A binder for this site on the PqqD family protein from Thioclava faces a mixed chemical problem. The largely helical surface sets leucine, isoleucine and valine side chains among acidic ones, so covering the nonpolar groups risks stripping water from nearby carboxylates.

Target sequence: MNAMSQYRVRSECVACPYGDGVAILDLNSNAYFSLDSIGAIVWNLLGDEKSVEEIIDTISGAYSVPRDTVAEDVSVLLTDLHENGLVEAS

Starting antibody Fv: VH: QVQLVQSGAEVKKPGASVKVSCKASGYIFSFYYMNWMRQAPGQGLEWMGWIRRVFGQIKYADKFQGRVTFTLDTSISTAYMELSRLRSDDTAVYYCARNGPEDGRVVAYWGQGTLVTVSS VL: DVVMTQSPLSLPVTLGQPASISCRSSQSLLDSNGNTLLHWYLQKPGQSPQLLIYKVSNRFSGVPDRFSGSGSGTDFTLKISRVEAEDVGVYYCMQSLQAPYTFGQGTKLEIK

In silico complex, binder last:
């Protein structure tokens, strides 16, 4: 299957603006995380229930990086968020 | 294409500091680990640590803790390594290197290296 | 710290012949997810290191299939099935299971 995995923010994770990024609390583990401004864009789009393809399109429009490279880079971040228990596959 | 371009060679006296730059292109800079290694002349490779901007994470090898500082300027996609209180045995080629996409612990793409010579 | 020990340290090889480099770690490099964090690099004369093999046996993009890696636990091997002139340089194994990440001493491959 050529489709990218889809993700959504876990409901137990709450976020607030912090600097130009976000701070995230996992209510289950009481762990804190922070994301910088570009990570916050991805997080906020996931919170708005955007698809991974929509996230890639948004980032590609804002950065001078080829779309295929953005897709790879976004996949790296999403995998990391998933491994830290912040997002789940949908 | 991932590219890492480092600043030019430096000559320093003992006790000084050096700041090596590593300009990245071809990827979203903050999503990846930037590693720093060094290689003394005729010697093997030594890992100094990594920095990752998106989570605000830094790891220094214990040997360099207190003397090395990693910073980033995301506006120009540039990583910096500063080593203070230099000694003659800090003479080495310093490398920046980014991880591969499969795992953050796999160091994959290397800069060209920056020779730092420490002599009295 | 995890100590990485390579043998041999010097490896003269006839063109077209196979070569084999051994790497031993002072402890298992297996993580809790089943990944073994052992990697191989080649540093050609005057160049930066380049990744050849990651996680024991995976060839990095653009690496010829004459390079292969194997091993488990603490004992690992890099093999070159037919050595070519462009394979000259110093080979390093490296572990990234735990900080500090550590390299072997290097194996200098030369054409004899």
């Amino acid at each position: 299957m050529n489709a990218m995995s889809q993700y959504r923010v876990r409901s137990e994770c709450v976020a607030c603006p912090y600097g130009d990024g976000v701070a995230i609390l996992d209510l289950n583990s009481n762990a804190y995380f922070s994301l910088d401004s570009i990570g916050a864009i991805v997080w906020n789009l996931l919170g708005d229930e955007k698809s991974v393809e929509e996230i890639i399109d948004t980032i590609s429009g804002a950065y001078s990086v080829p779309r295929d490279t953005v897709a790879e880079d976004v996949s790296v971040l999403l995998t990391d968020l998933h491994e830290n228990g912040l997002v789940e596959a949908s | 294409q991932v590219q890492l371009v480092q600043s030019g060679a430096e000559v320093k006296k003992p006790g000084a500091s050096v700041k090596v730059s590593c300009k990245a292109s071809g990827y979203i800079f903050s999503f990846y680990y930037m590693n720093w290694m060094r290689q003394a002349p005729g010697q093997g490779l030594e890992w100094m640590g990594w920095i990752r901007r998106v989570f605000g994470q830094i790891k220094y090898a214990d040997k360099f803790q207190g003397r090395v500082t990693f910073t980033l300027d995301t506006s120009i996609s540039t990583a910096y390594m500063e080593l203070s209180r230099l000694r003659s045995d800090d003479t080495a080629v310093y490398y920046c290197a980014r991880n591969g996409p499969e795992d953050g612990r796999v160091v994959a793409y290397w800069g060209q290296g920056t020779l730092v010579t420490v002599s009295s | 710290d995890v100590v990485m020990t390579q043998s041999p340290l010097s490896l003269p090889v006839t063109l077209g012949q196979p070569a084999s480099i051994s790497c031993r770690s002072s402890q298992s490099l297996l993580d809790s997810n089943g990944n073994t964090l052992l990697h191989w690099y080649l540093q050609k004369p005057g160049q930066s290191p380049q990744l050849l093999i990651y996680k024991v046996s995976n060839r990095f993009s653009g690496v010829p299939d004459r390079f292969s890696g194997s091993g488990s636990g603490t004992d690992f091997t890099l093999k070159i099935s037919r050595v070519e002139a462009e394979d000259v340089g110093v080979y390093y194994c490296m572990q990234s299971l735990q900080a500090p990440y550590t390299f072997g001493q290097g194996t200098k491959l030369e054409i004899k």

Binder residues are labelled HC (heavy chain) or LC (light chain) and numbered sequentially along each chain, not by an antibody scheme; unlabelled residues are the target's. All structures and binding changes here are computed, not measured.

In the starting design, our first reference, HC Ile28, HC Phe31, HC Val54 and HC Phe55 cover a patch that includes Leu35, Ile38, Val74, Leu77 and Leu81. Polar contacts reach Asp36, Asp73 and Asp80.

## Design 1: HC position 30

Under HC p.Ser30Asn, predicted affinity for the target holds steady. Asparagine preserves the hydrogen bond that this CDR-H1 serine makes to Asp36 and also touches Ile38, with no evident benefit. Serine stays.

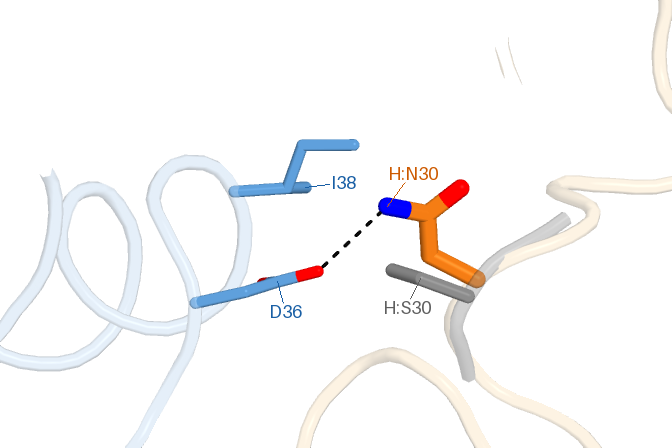
HC p.Ser30Asn beside Asp36 and Ile38, with the old side chain gray, the new one orange and target residues blue. The close-ups each come from a single predicted structure, whose polar contacts are dashed; the discussion ignores those that don't recur across predictions.

## Design 2: HC position 32

Assessed with HC p.Tyr32Leu, the binder is predicted to underperform the reference by far. The CDR-H1 tyrosine lies against Asp73 and Val76 and hydrogen-bonds to Asp73. The leucine variant cannot be placed reliably, suggesting that the ring, its hydroxyl or both help seat the loop.

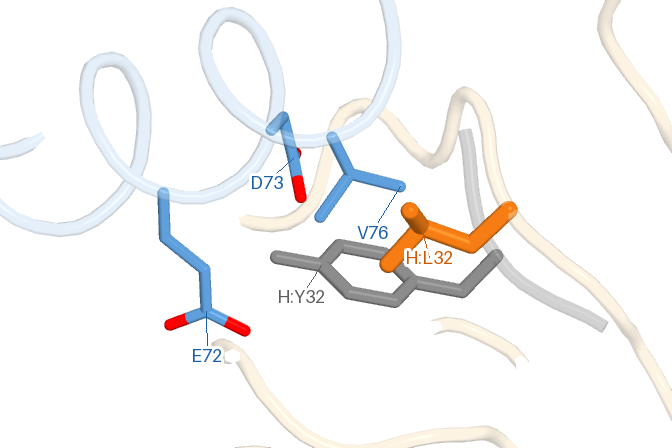
HC p.Tyr32Leu with Glu72, Asp73 and Val76.

## Design 3: HC position 101

Following HC p.Pro101Ser, the modelled complex shows greatly improved binding. Proline in CDR-H3 only rests against Glu72, whereas serine keeps that contact and adds a hydrogen bond. Proline has no donor to offer a carboxylate, so supplying one plausibly explains the gain. This design becomes the reference.

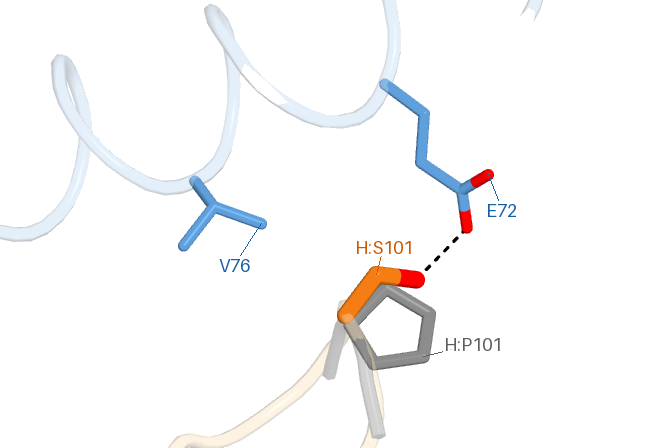
HC p.Pro101Ser with Glu72 and Val76.

## Design 4: HC position 28

Checked in silico, HC p.Ile28Asn looks like a major downgrade. The CDR-H1 isoleucine nestles against Ile38 and Asp73, and its backbone hydrogen-bonds to Asp73. With asparagine, no dependable binding geometry emerges. A polar amide is probably a poor neighbour for Ile38.

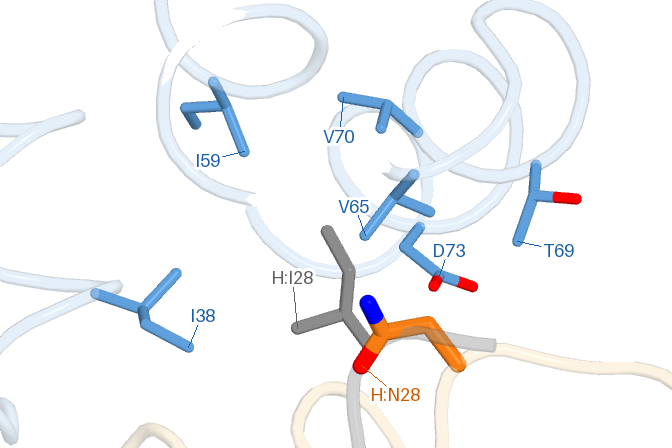
HC p.Ile28Asn among Ile38, Ile59, Val70 and Asp73.

## Design 5: HC position 52

When it comes to HC p.Arg52Tyr, predicted binding gets much worse. The CDR-H2 arginine forms a salt bridge with Asp80, while the tyrosine variant's placement is uncertain. A rigid ring may fit badly here, so the result need not mean that the salt bridge is essential.

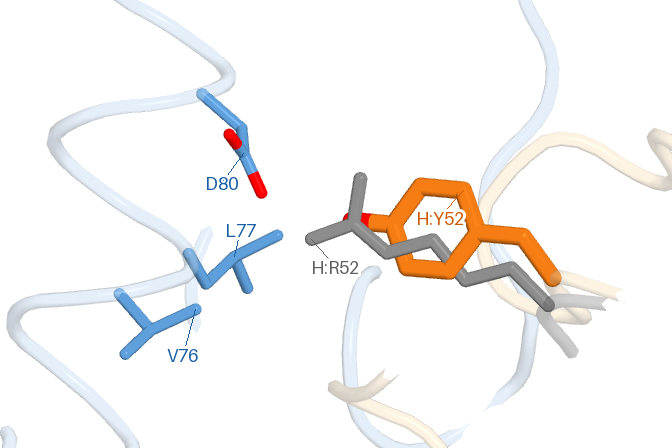
HC p.Arg52Tyr, laid onto the earlier design's pose, with Val76, Leu77 and Asp80.

## Design 6: HC positions 31 and 55

Under HC p.Phe31Val/p.Phe55Ile, computed affinity goes down sharply. HC Val31 keeps Asp73 and Leu77 and picks up Val76, but loses Ile38 and Val74. HC Ile55 keeps Asp80 and Leu81 but loses Leu35 and Leu77. Smaller branched side chains apparently lack the rings' reach, though neither edit can be blamed individually.

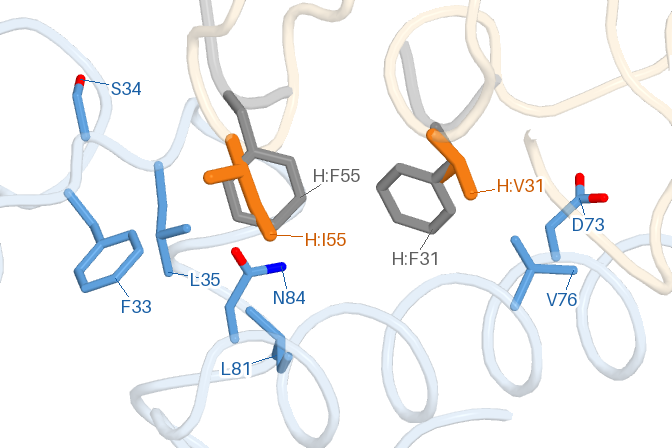
HC p.Phe31Val/p.Phe55Ile with Leu35, Asp73, Val76 and Leu81.

## Design 7: HC position 30

With HC p.Ser30Gly, the binder is expected to fall far short of the reference. The hydrogen bond to Asp36 disappears, as does packing of HC Phe31 with Val74, HC Val54 with Asp36 and HC Phe55 with Leu77. HC Arg53 gains an Asp36 salt bridge and an Ile38 contact, without making up the loss. Since asparagine is tolerated, a hydrogen bond here may keep neighbouring contacts aligned.

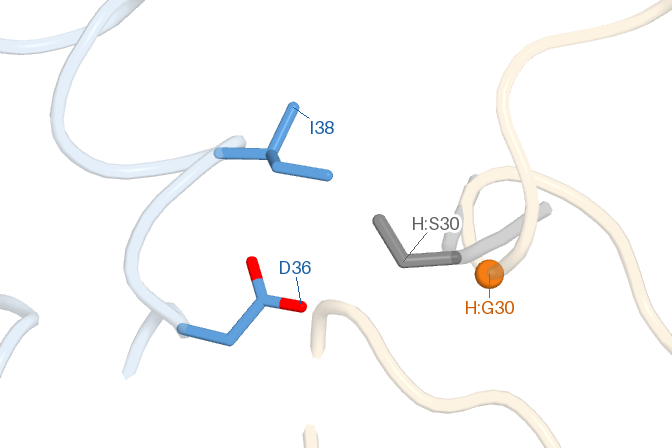
HC p.Ser30Gly with Asp36 and Ile38.

## Design 8: HC positions 52 and 100

Following HC p.Arg52Leu/p.Gly100Ser, the complex shows improved predicted binding. HC Leu52 gives up the Asp80 salt bridge and has no persistent target contact; HC position 100 has none before or after. The bridge is thus dispensable in this setting, but the contacts do not explain the gain, and neither edit is isolated. Both pass into the new reference.

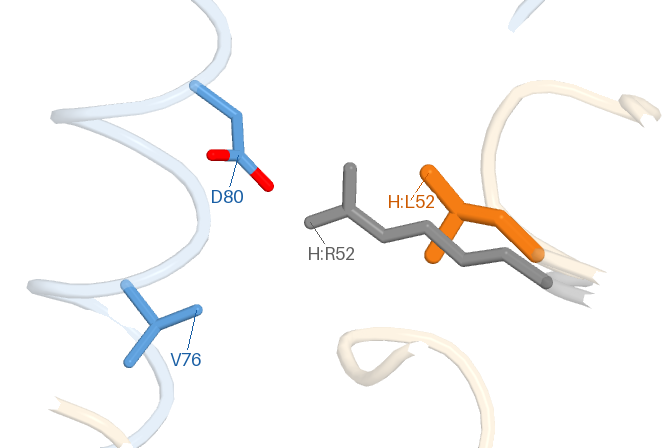
HC p.Arg52Leu with Val76 and Asp80.

## Design 9: HC positions 29 and 53

In silico, HC p.Phe29Ile/p.Arg53Lys looks like a downgrade. Neither side chain at HC position 29 engages the target steadily. At HC position 53, arginine's packing against Asp36 gives way to a lysine salt bridge. This pair alone cannot show which edit is costly.

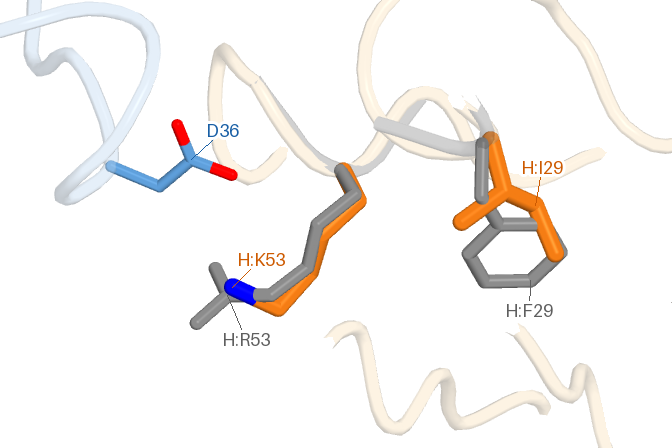
HC p.Phe29Ile/p.Arg53Lys with Asp36.

## Design 10: HC positions 53 and 99

As for HC p.Arg53Lys/p.Asn99Thr, modelled binding stays where it was. Lysine again pairs with Asp36, and HC Ile28 gains contact with Val70. HC Thr99 in CDR-H3, like the asparagine it replaces, makes no lasting target contact. Neither edit is kept.

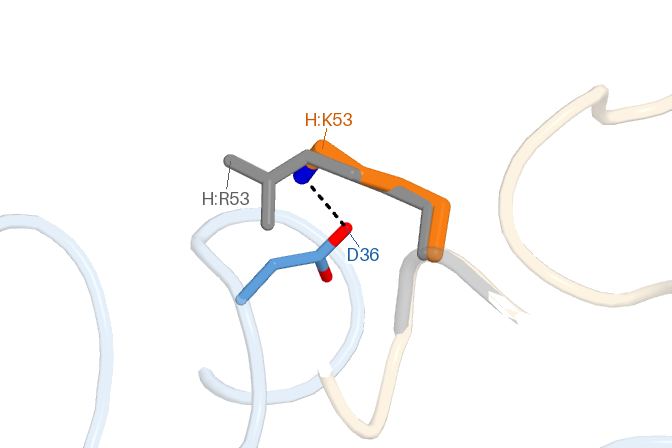
HC p.Arg53Lys with Asp36.

## Design 11: HC position 53

Under HC p.Arg53Lys alone, predicted affinity goes down, despite the salt bridge to Asp36. Arginine's broad guanidinium may fit this spot better than lysine's compact ammonium. By comparison, HC Thr99 appears to offset the cost in design 10, presumably indirectly.

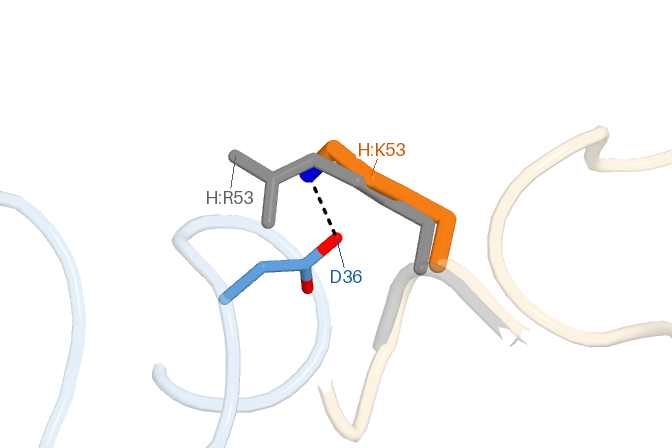
The single edit HC p.Arg53Lys beside Asp36.

## Design 12: HC positions 30 and 55

Assessed with HC p.Ser30Arg/p.Phe55Val, the binder is predicted to underperform the reference severely. The edits replace both a small hydrogen-bond partner for Asp36 and the ring spanning Leu35, Leu77 and Leu81, and no trustworthy complex results. Crowding by arginine, a gap left by valine or both could be responsible.

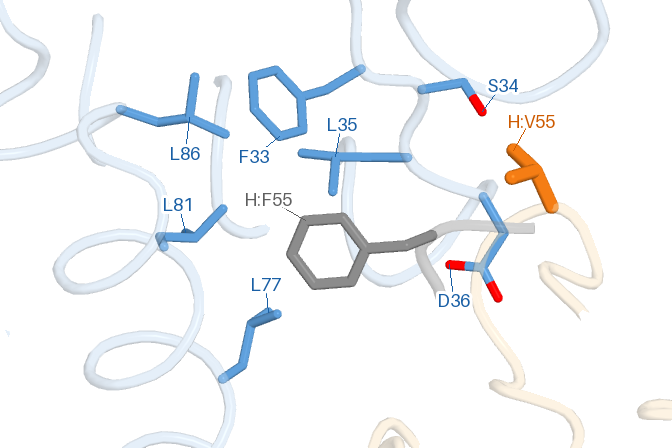
HC p.Phe55Val, laid onto the earlier design's pose, with Leu35, Asp36, Leu77 and Leu81.

## Design 13: HC position 29

Following HC p.Phe29Ile, the modelled complex shows essentially unchanged binding. The position still lacks a stable target contact, while HC Arg53 trades packing for a salt bridge with Asp36. This points to lysine as the liability in design 9. The reference stands.

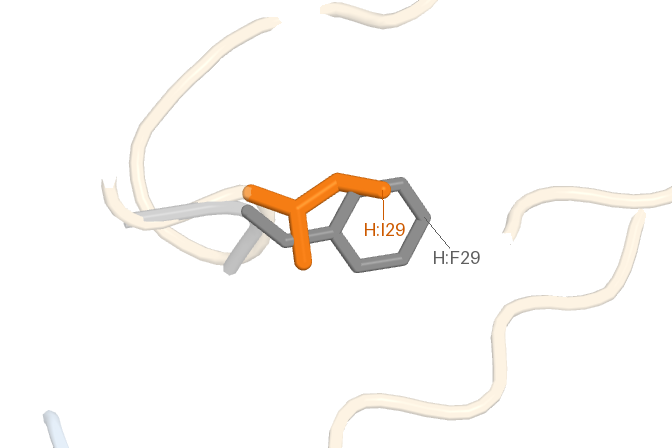
HC p.Phe29Ile, with no target residue close enough to draw.

## Design 14: HC position 29 and LC position 37

Checked computationally, HC p.Phe29Ile/LC p.Leu37Tyr looks like a wash. Neither position holds on to the target before or after, and HC Arg53 again bridges to Asp36. The CDR-L1 tyrosine adds nothing evident to design 13, and neither edit is retained.

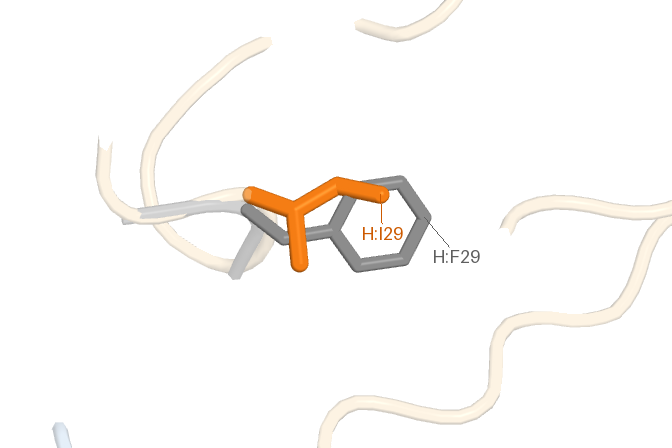
HC p.Phe29Ile in the paired design, with no target residue within drawing range.

## Design 15: HC positions 55 and 101

When it comes to HC p.Phe55Arg/p.Ser101Arg, predicted binding gets worse. HC Arg55 forms a salt bridge with Asp80 but abandons Leu35, Leu77 and Leu81, and HC Arg101 replaces the hydrogen bond to Glu72 with a salt bridge. Elsewhere, HC Arg53 pairs with Asp36, and HC Ile28 exchanges Ile38 for Val70. Lost nonpolar packing probably outweighs the new ion pairs, although the two edits are not separated.

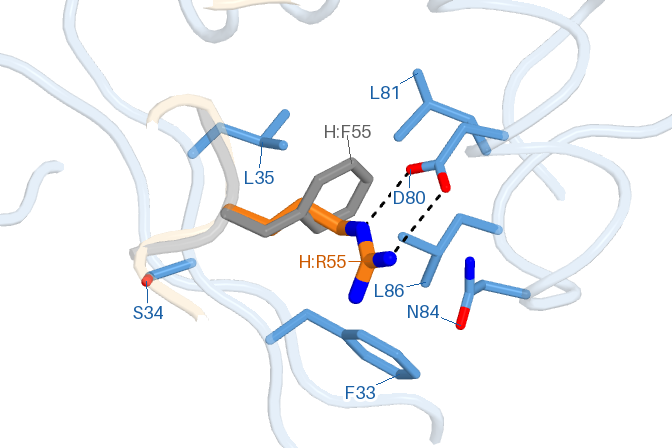
HC p.Phe55Arg with Leu35, Asp80, Leu81 and Asn84.

## What the target asks of a binder

Design 8 is the best overall. It carries HC p.Arg52Leu/p.Gly100Ser/p.Pro101Ser and is predicted to bind far better than the start, through a confidently modelled interface.

Final sequence: VH: QVQLVQSGAEVKKPGASVKVSCKASGYIFSFYYMNWMRQAPGQGLEWMGWILRVFGQIKYADKFQGRVTFTLDTSISTAYMELSRLRSDDTAVYYCARNSSEDGRVVAYWGQGTLVTVSS VL: DVVMTQSPLSLPVTLGQPASISCRSSQSLLDSNGNTLLHWYLQKPGQSPQLLIYKVSNRFSGVPDRFSGSGSGTDFTLKISRVEAEDVGVYYCMQSLQAPYTFGQGTKLEIK

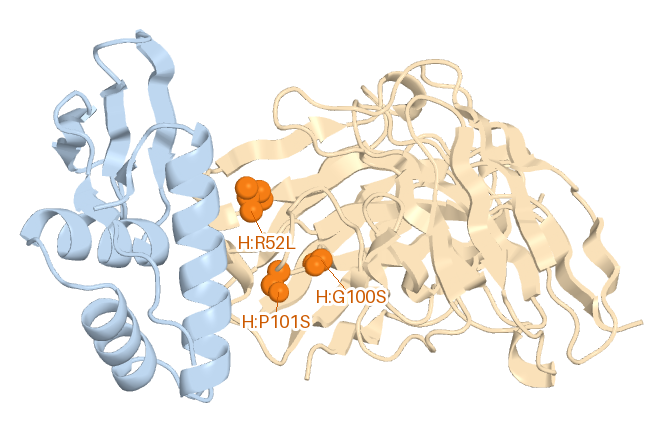
The final complex, target pale blue and binder pale orange, with side chains that differ from the start as orange spheres.

The predictions favor a heavy-chain interface with substantial nonpolar side chains: HC Ile28 against Ile38, and the rings of HC Phe31 and HC Phe55, together with HC Val54, around Leu77. For the carboxylates, they favor neutral hydrogen-bond donors: serine or asparagine at HC position 30 for Asp36, HC Tyr32 for Asp73 and HC Ser101 for Glu72. Arginine is preferred to lysine at HC position 53, and HC Leu52 with HC Ser100 is favored as a pair.

They argue against glycine at HC position 30, asparagine at HC position 28, leucine at HC position 32, tyrosine at HC position 52, and shrinking both interface phenylalanines. Acidic as this site is, extra salt bridges are no dependable route to better predicted binding, particularly when they come at the expense of nonpolar packing.